# Nanobody mutations against a pyridoxamine 5'-phosphate oxidase N-terminal domain-containing protein

Target, from a Deltaproteobacteria bacterium: MVKLTQEMKDLVGRAEVAKVLATINPDGTPNVGPKMSTHVLDDGSLAYAEVTAKHHYENVKRDPRVAIAVVDWAGRAGFRFIGEAEIHESGELYDLEASRLPPEWKPRAAVRVKVSEVHSLSGPQAGERIL

Starting nanobody: QVQLQESGGGLVQAGGSLRLSCAASGTPSGFDLSGWYRQAPGKQREWVAGILGEELTKYADFVKGRFTISRDNAKNTVFLQMNSLKPEDTAVYYCNRHAFSGTYTDAPWGKGTQVTVSS

Predicted starting complex, target first:
Amino acid sequence: MVKLTQEMKDLVGRAEVAKVLATINPDGTPNVGPKMSTHVLDDGSLAYAEVTAKHHYENVKRDPRVAIAVVDWAGRAGFRFIGEAEIHESGELYDLEASRLPPEWKPRAAVRVKVSEVHSLSGPQAGERIL
Amino acid sequence: QVQLQESGGGLVQAGGSLRLSCAASGTPSGFDLSGWYRQAPGKQREWVAGILGEELTKYADFVKGRFTISRDNAKNTVFLQMNSLKPEDTAVYYCNRHAFSGTYTDAPWGKGTQVTVSS
């Protein structure tokens, strides 16, 4: 796992910033969609709640490789986080993610993403791996 | 911060319909989870319906297929279509919209919109 910089953590922590998850479908095509619950879990990990438990959930159970793009369009800043998903259907991480939702909503799972690479999506290093 | 404005309430006979609206202002950020709540006099506020993204709608058991939650992202508005209204549905209806940057309730409650169903 990499050690996320404070700039990366700050951007992920902003509510107005788009967070998009990519997972791998059974036929190898990408599945891409918003995961706005995405937040920093620790120095090397992101986490999100899986409420719908549809294609993303089934994809990561089969193949844990994921990417998360975090993009501030207005501020022209962004990162792409590459890592592996870890599904938690109970326990401390599950309880944490459940506590971040309104009480009428119960997630199917909490997902930890162990980050292995970070790429810049903005500025002079756009497109480059920076961790 | 987000400010919410509920509208569309009114007086309606039992069996009638109303469409409530929840307009949000003050922030362009993506609210992904929205909900409708109601509160009758002397009772606790109770959840009615919720929508997450465009894929998932959820309803309290008492709705029994009579209400439909929907959204119009272009107008940053969430709707509650209420059909087959009963006197028991009389309440002030509130919306809430949740941003995943902190607690589950980031937007302050609005004033609500009164729904009164006569028998």
């Amino acid at each position: 796992m990499v050690k996320l910089t404070q700039e990366m953590k700050d951007l992920v922590g902003r509510a107005e910033v788009a967070k998009v998850l990519a997972t791998i479908n059974p036929d190898g095509t990408p599945n891409v969609g918003p995961k706005m619950s995405t937040h920093v879990l620790d120095d090397g990990s992101l986490a999100y709640a899986e409420v719908t438990a549809k294609h993303h959930y089934e994809n990561v159970k089969r193949d844990p490789r994921v990417a998360i793009a975090v993009v501030d369009w207005a501020g022209r800043a962004g990162f792409r986080f590459i890592g592996e998903a870890e599904i938690h259907e109970s326990g401390e991480l599950y309880d944490l993610e459940a506590s971040r939702l309104p009480p009428e909503w119960k997630p199917r799972a909490a997902v930890r993403v162990k980050v292995s690479e970070v790429h810049s999506l903005s500025g002079p290093q756009a497109g480059e791996r920076i961790l | 911060q987000v400010q919410l404005q509920e509208s569309g309430g009114g007086l309606v006979q039992a069996g009638g319909s109303l469409r409530l609206s929840c307009a949000a202002s003050g922030t362009p950020s993506g609210f992904d989870l929205s909900g409708w709540y109601r509160q009758a006099p002397g009772k606790q506020r109770e959840w009615v319906a919720g929508i997450l993204g465009e894929e998932l709608t959820k309803y309290a058991d008492f709705v029994k297929g009579r209400f439909t939650i929907s959204r119009d992202n272009a107008k940053n508005t969430v709707f509650l279509q209420m059909n087959s209204l009963k006197p028991e549905d009389t309440a002030v209806y509130y919306c809430n919209r949740h941003a995943f940057s902190g607690t589950y309730t980031d937007a302050p409650w609005g004033k609500g919109t009164q729904v009164t169903v006569s028998s």

The site centers on the target's Arg100 to Trp105, where a helix runs into a loop, and includes target Ala15, Met36, Ser37, Val51 and Thr52. In the starting model, the nanobody surrounds target Trp105 with Leu33 from CDR1 and Leu52, Leu56 and Lys58 from CDR2. Its framework residues Tyr37 and Trp47 meet target Glu104, while CDR3 spans Ala15, Met36 and the stretch following Arg100.

All structures and outcomes here are computed predictions, and binding has not been measured. Residues are numbered sequentially along each chain, without an antibody numbering scheme. Mutations are always in the nanobody, and each trial is compared with the working design, the best up to that point.

## Ser29→Arg and Leu33→Gly

Predicted affinity decreases with these two CDR1 mutations. The variant cannot be placed reliably, so its contacts are unknown. Ser29 has no stable contact to lose, whereas Leu33 rests against target Pro102 and Trp105. Glycine removes that nonpolar cover, a plausible but unproven cause.

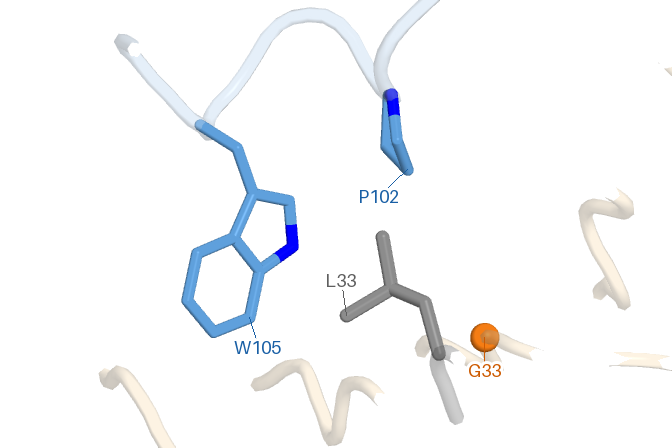
Leu33→Gly beside target Pro102 and Trp105, with the old side chain gray, the new residue orange and target residues blue. Each close-up shows one of several predicted models, with close polar atoms joined by dashes; the text follows the consensus of the predictions, so the two can differ.

## Ile51→Phe, His98→Tyr and Gly102→Trp

The modelled interface deteriorates sharply, and no dependable binding mode emerges. In the working design, His98 hydrogen-bonds to the backbone of target Arg100, while Ile51 and Gly102 only graze Trp105 and Arg100, respectively. All three replacements are larger aromatics, so crowding or loss of the histidine bond could be responsible.

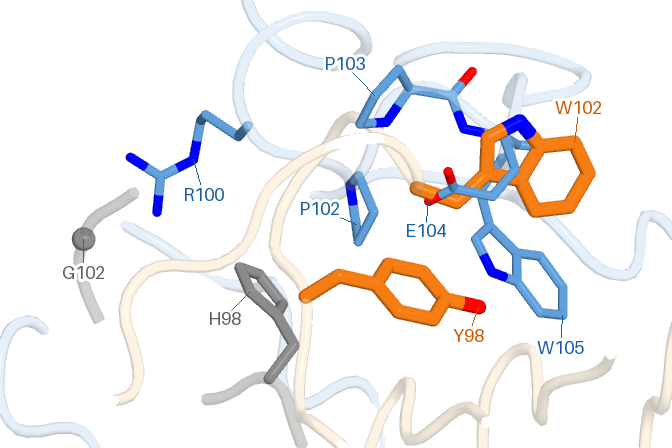
Gly102→Trp and His98→Tyr, overlaid on the earlier pose, near target Arg100, Pro102 and Trp105.

## Leu56→Ile, Lys58→Arg and Phe100→Leu

This variant is predicted to bind more tightly and becomes the working design. In CDR2, Ile56 still lies against target Thr52 and Trp105, and Arg58 preserves both the hydrogen bond to the Glu104 backbone and the packing on Trp105. In CDR3, Leu100 retains target Met36 and Ser37 but gives up Leu101. Neighboring binder Ser101 gains a backbone hydrogen bond to target Arg100. The smaller leucine may let the loop settle, although no mutation is tested alone.

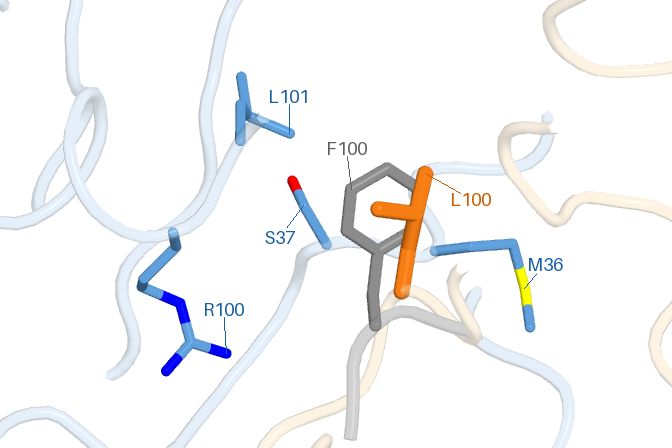
Phe100→Leu among target Met36, Ser37, Arg100 and Leu101.

## Leu33→Ile, Ala99→Ile, Gly102→Gln and Thr103→Pro

Predicted affinity increases, and all four mutations are carried forward. Ile33 keeps leucine's contacts with target Pro102 and Trp105, and Ile99, like alanine, only brushes Ala15. The new contacts arise further along CDR3. Gln102 hydrogen-bonds to the target Gly13 backbone and packs against Ala15, which glycine could not reach. Binder Pro103 leans on target Arg100, where threonine made no lasting contact. These additions, perhaps with stiffening by proline, may explain the gain.

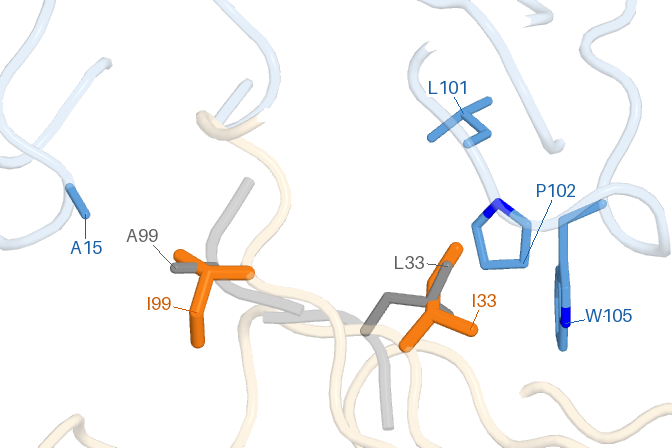
Leu33→Ile and Ala99→Ile with target Ala15, Leu101, Pro102 and Trp105.

## Arg58→Asn, Ser101→Lys, Pro103→Leu and Tyr104→Arg

Predicted affinity is much lower, and the variant's position on the target is uncertain. All four original residues serve the interface. Arg58 engages target Glu104 and Trp105, Ser101 pairs backbone to backbone with Met36, binder Pro103 touches Arg100, and Tyr104 covers target Leu101, Pro102 and Pro103. Placing positive charges near target Lys19 and Arg100 may add to the cost.

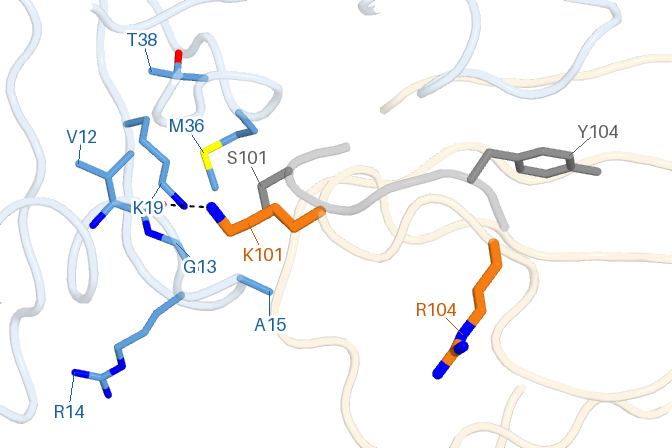
Ser101→Lys and Tyr104→Arg, with target Ala15, Lys19 and Met36 among the residues drawn.

## Arg58→Lys and Tyr104→Ile

The pair is predicted to bind more weakly. Lys58 reproduces arginine's contacts with target Glu104 and Trp105. Ile104 keeps target Leu101 and Pro102 but loses target Pro103 and tyrosine's backbone bond with Arg100, and binder Pro103 also leaves Arg100. These losses suggest that a broad ring suits this proline-rich surface better than a short, branched chain.

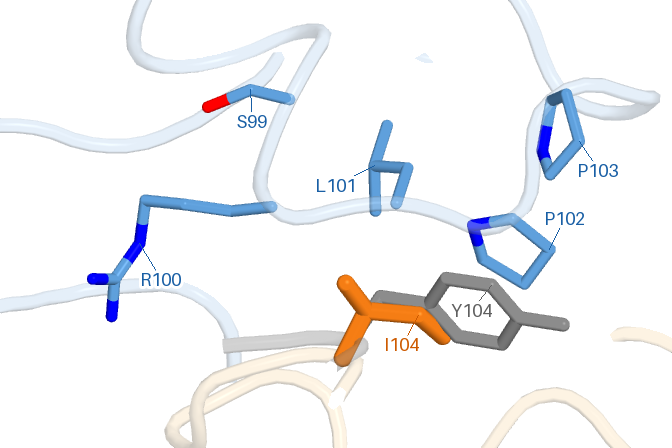
Tyr104→Ile beside target Arg100, Leu101, Pro102 and Pro103.

## Ser101→Leu and Pro103→Gln

The modelled interface deteriorates. Binder Leu101 packs against target Ala15 and Ser37 but lacks serine's backbone bonds with Met36 and Arg100, and Gln103 does not replace proline's contact with Arg100. Elsewhere, binder Phe31 loses target Pro34, Leu100 loses Ser37, and Tyr37 loses its hydrogen bond to Glu104. Such scattered losses suggest that the whole nanobody shifts.

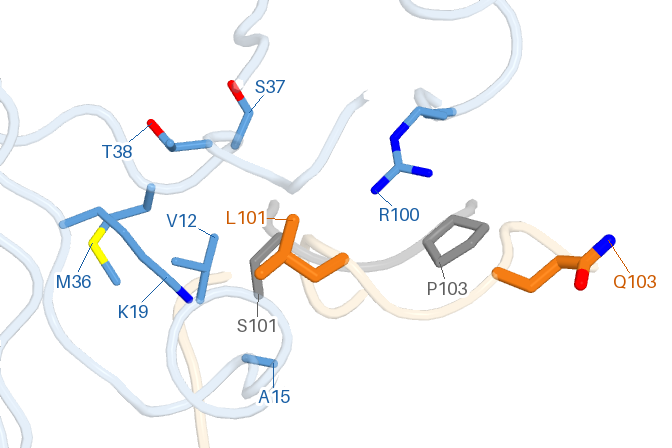
Ser101→Leu and Pro103→Gln with target Ala15, Met36, Ser37 and Arg100.

## Gly50→Glu, Leu52→Phe, Leu100→Tyr and Ser101→Gln

Predicted affinity decreases steeply, leaving no trustworthy model of the complex. In the working design, Gly50 skims target Trp105, Leu52 contacts Val51 and Trp105, and Leu100 and Ser101 adjoin Met36. Every replacement is larger, so either patch could be overfilled, and glutamate also brings charge toward the tryptophan.

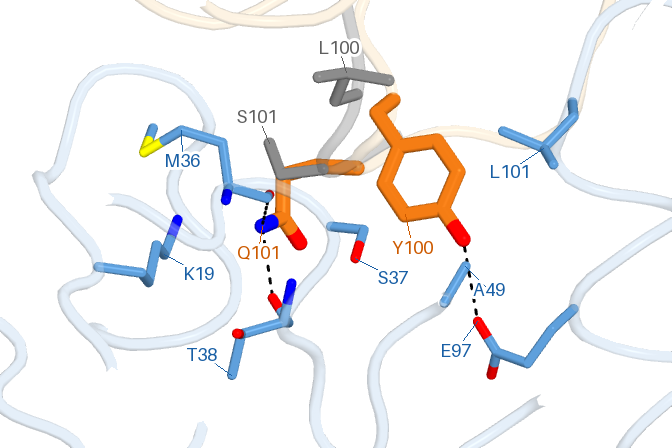
Ser101→Gln and Leu100→Tyr near target Lys19, Met36, Ser37 and Leu101.

## Ile33→Ala, Leu52→Ile, Leu100→Gln and Tyr104→Leu

This combination is predicted to bind far more weakly, and its docking is unresolved. Ile33 and Leu52 normally flank target Trp105, Leu100 covers Met36, and Tyr104 spans the target's two prolines. Shrinking positions 33 and 104 while making 100 polar probably weakens several nonpolar contacts at once.

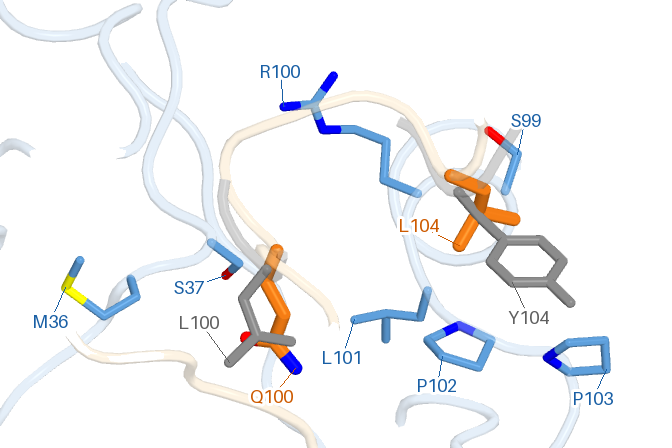
Tyr104→Leu and Leu100→Gln with target Met36, Ser37 and Arg100 to Pro103.

## Phe31→Arg, Leu52→Ile, Ile56→Thr and His98→Asn

Predicted affinity is far lower. Ile52 and Thr56 keep their predecessors' partners around target Trp105, though threonine offers less nonpolar surface. Arg31 retains target Met36 but loses Pro34. Asn98 only grazes target Arg100 and Pro102, where histidine made a hydrogen bond to the former's backbone and packed on the latter. That loss is a likely contributor, but it is not isolated.

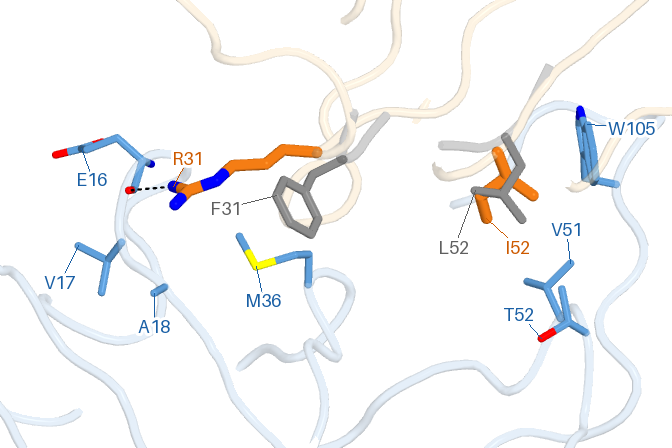
Leu52→Ile and Phe31→Arg near target Met36, Val51, Thr52 and Trp105.

## Ile51→Lys, Ser101→Gln and Gln102→Ala

Predicted affinity decreases. Lys51, like isoleucine, hardly reaches target Trp105. Gln101 hydrogen-bonds to the backbones of target Val12 and Thr38, packs on Ala15 and keeps the Arg100 bond, but the backbone pairing with Met36 disappears. Ala102 forfeits glutamine's contacts with Gly13 and Ala15. Binder Tyr37 gains packing on target Glu104, while Leu100 loses Ser37. The new interactions apparently fail to offset those displaced.

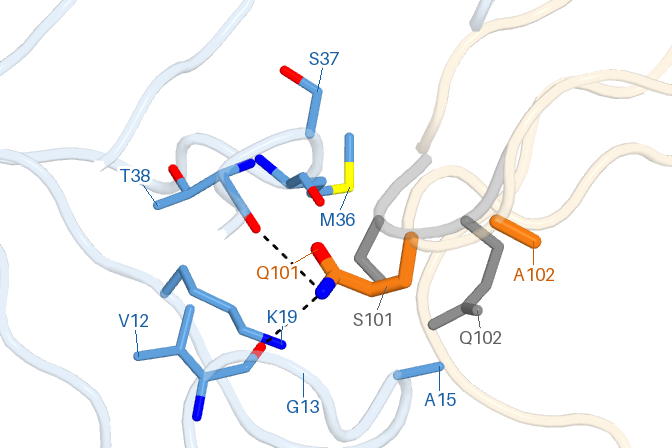
Ser101→Gln and Gln102→Ala with target Val12, Gly13, Ala15, Met36 and Thr38.

## Ser101→Thr and Tyr104→Trp

With these conservative mutations, predicted affinity is lower. Trp104 preserves all of tyrosine's contacts and adds packing on target Arg100. Thr101 touches target Ala15 and Lys19 and keeps its Arg100 bond, yet loses the backbone pairing with Met36, as leucine and glutamine did. This suggests that even an added methyl group is poorly accommodated at 101, although a cost from tryptophan cannot be excluded.

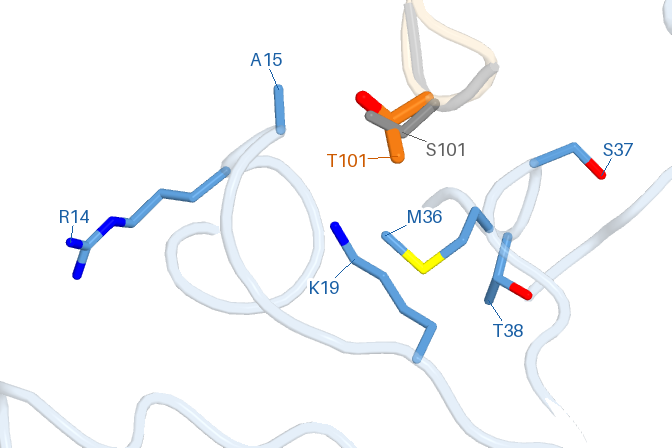
Ser101→Thr among target Ala15, Lys19, Met36 and Ser37.

## Phe31→Trp, Leu52→Gly and Tyr104→Thr

The modelled interface deteriorates markedly. Trp31 maintains contact with target Pro34 and Met36, but Gly52 loses Val51 and scarcely meets Trp105, and Thr104 has no persistent partner. Binder Ser101 gains packing on target Ala15 while losing its Arg100 bond. Stripping nonpolar surface from positions 52 and 104 is the likeliest explanation.

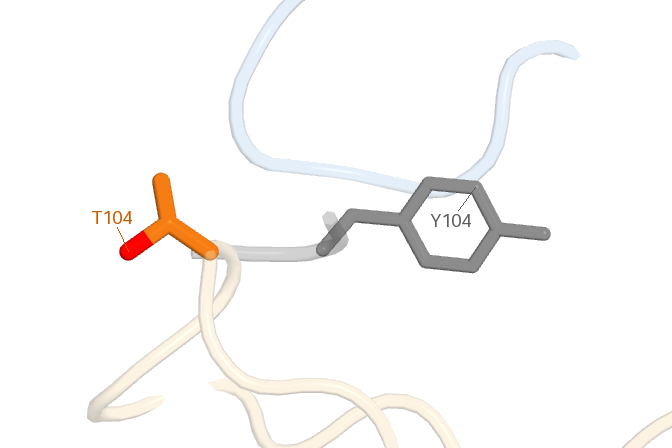
Tyr104→Thr, with the old binder overlaid on the new pose and no target residue close enough to draw.

## Ile51→Leu, His98→Asn, Leu100→Ser and Tyr104→Ser

Predicted affinity decreases greatly, and the variant finds no convincing placement. Ile51 is marginal to the interface, but His98, Leu100 and Tyr104 together hold CDR3 against target Met36 and Arg100 to Pro103. Small polar side chains would be expected to leave much of that surface uncovered.

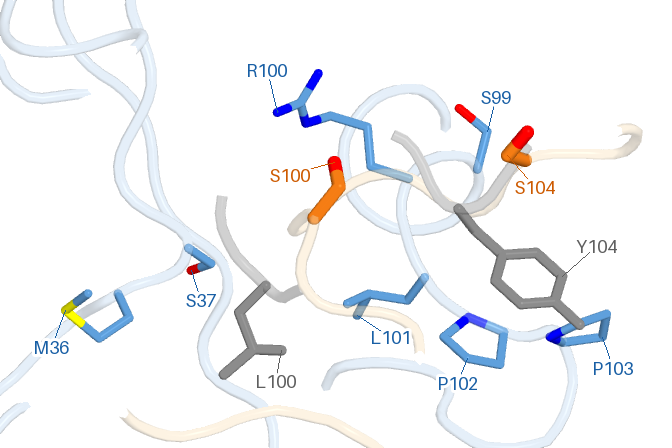
Tyr104→Ser and Leu100→Ser, overlaid on the earlier pose, near target Met36, Ser37 and Arg100 to Pro103.

## Gly50→Asp and Leu52→Ile

The nanobody is predicted to bind much more weakly, with no reliable orientation. Both CDR2 positions border target Trp105. Ile52 retained leucine's contacts in an earlier, also unfavorable, combination, so suspicion falls more on Asp50. As with glutamate, a carboxylate here may be crowded and poorly hydrated, although neither acid is tested alone.

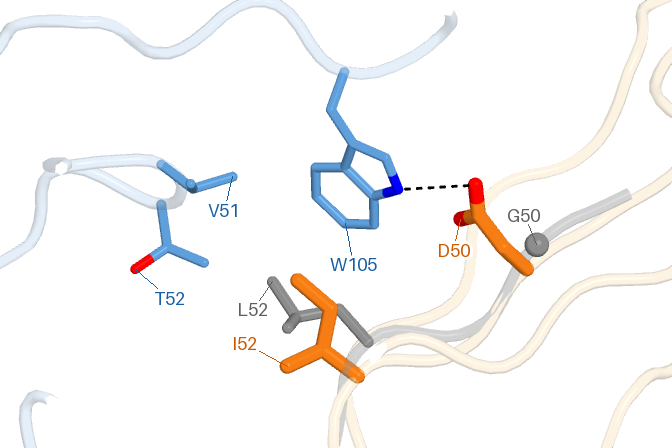
Leu52→Ile and Gly50→Asp beside target Val51, Thr52 and Trp105.

## Ser29→Phe and Gly30→Ile

Predicted affinity increases, and both mutations are kept. Neither CDR1 position contacts the target consistently before or after, and binder Ser101 loses its backbone bond to target Arg100. The contacts therefore do not explain the gain; an effect on CDR1 shape is only a possibility.

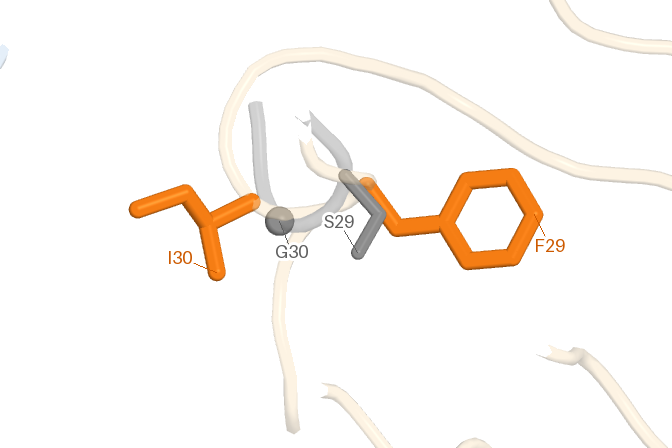
Ser29→Phe and Gly30→Ile, with no target residue near enough to be drawn.

## The final design and the target's preferences

The best design carries Ser29→Phe, Gly30→Ile, Leu33→Ile, Leu56→Ile, Lys58→Arg, Ala99→Ile, Phe100→Leu, Gly102→Gln and Thr103→Pro. Its predicted affinity is far higher than that of the starting nanobody, and its modelled interface is moderately confident.

Final nanobody: QVQLQESGGGLVQAGGSLRLSCAASGTPFIFDISGWYRQAPGKQREWVAGILGEEITRYADFVKGRFTISRDNAKNTVFLQMNSLKPEDTAVYYCNRHILSQPYTDAPWGKGTQVTVSS

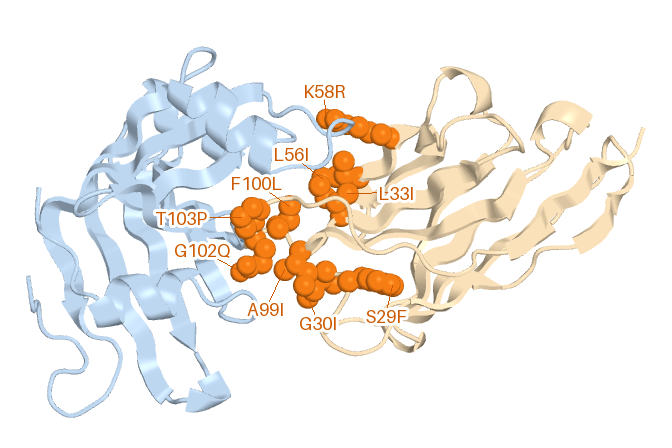
The final complex, with the target pale blue, the binder pale orange and side chains that differ from the start as orange spheres.

The predictions favor enclosing target Trp105 with medium-sized aliphatic side chains at binder positions 33, 52 and 56, while leaving glycine at 50. Target Glu104 is met by the nanobody's Tyr37 hydrogen bond, Trp47 packing and a long basic side chain at 58 that reaches its backbone.

In CDR3, they favor histidine at 98 for the target Arg100 backbone, proline at 103 against that arginine, and tyrosine at 104 across target Leu101 to Pro103. Target Met36 is covered by binder Phe31 and Leu100, while the small Ser101 pairs with its backbone and bonds to that of Ala15. Glutamine at 102 extends the interface to target Gly13.

Because mutations come in groups, individual preferences remain inferences. The predictions argue against acids at 50, stripping the side chain at 33 or 52, replacing His98, polar residues at 100, anything larger than serine at 101, and nonaromatic residues at 104.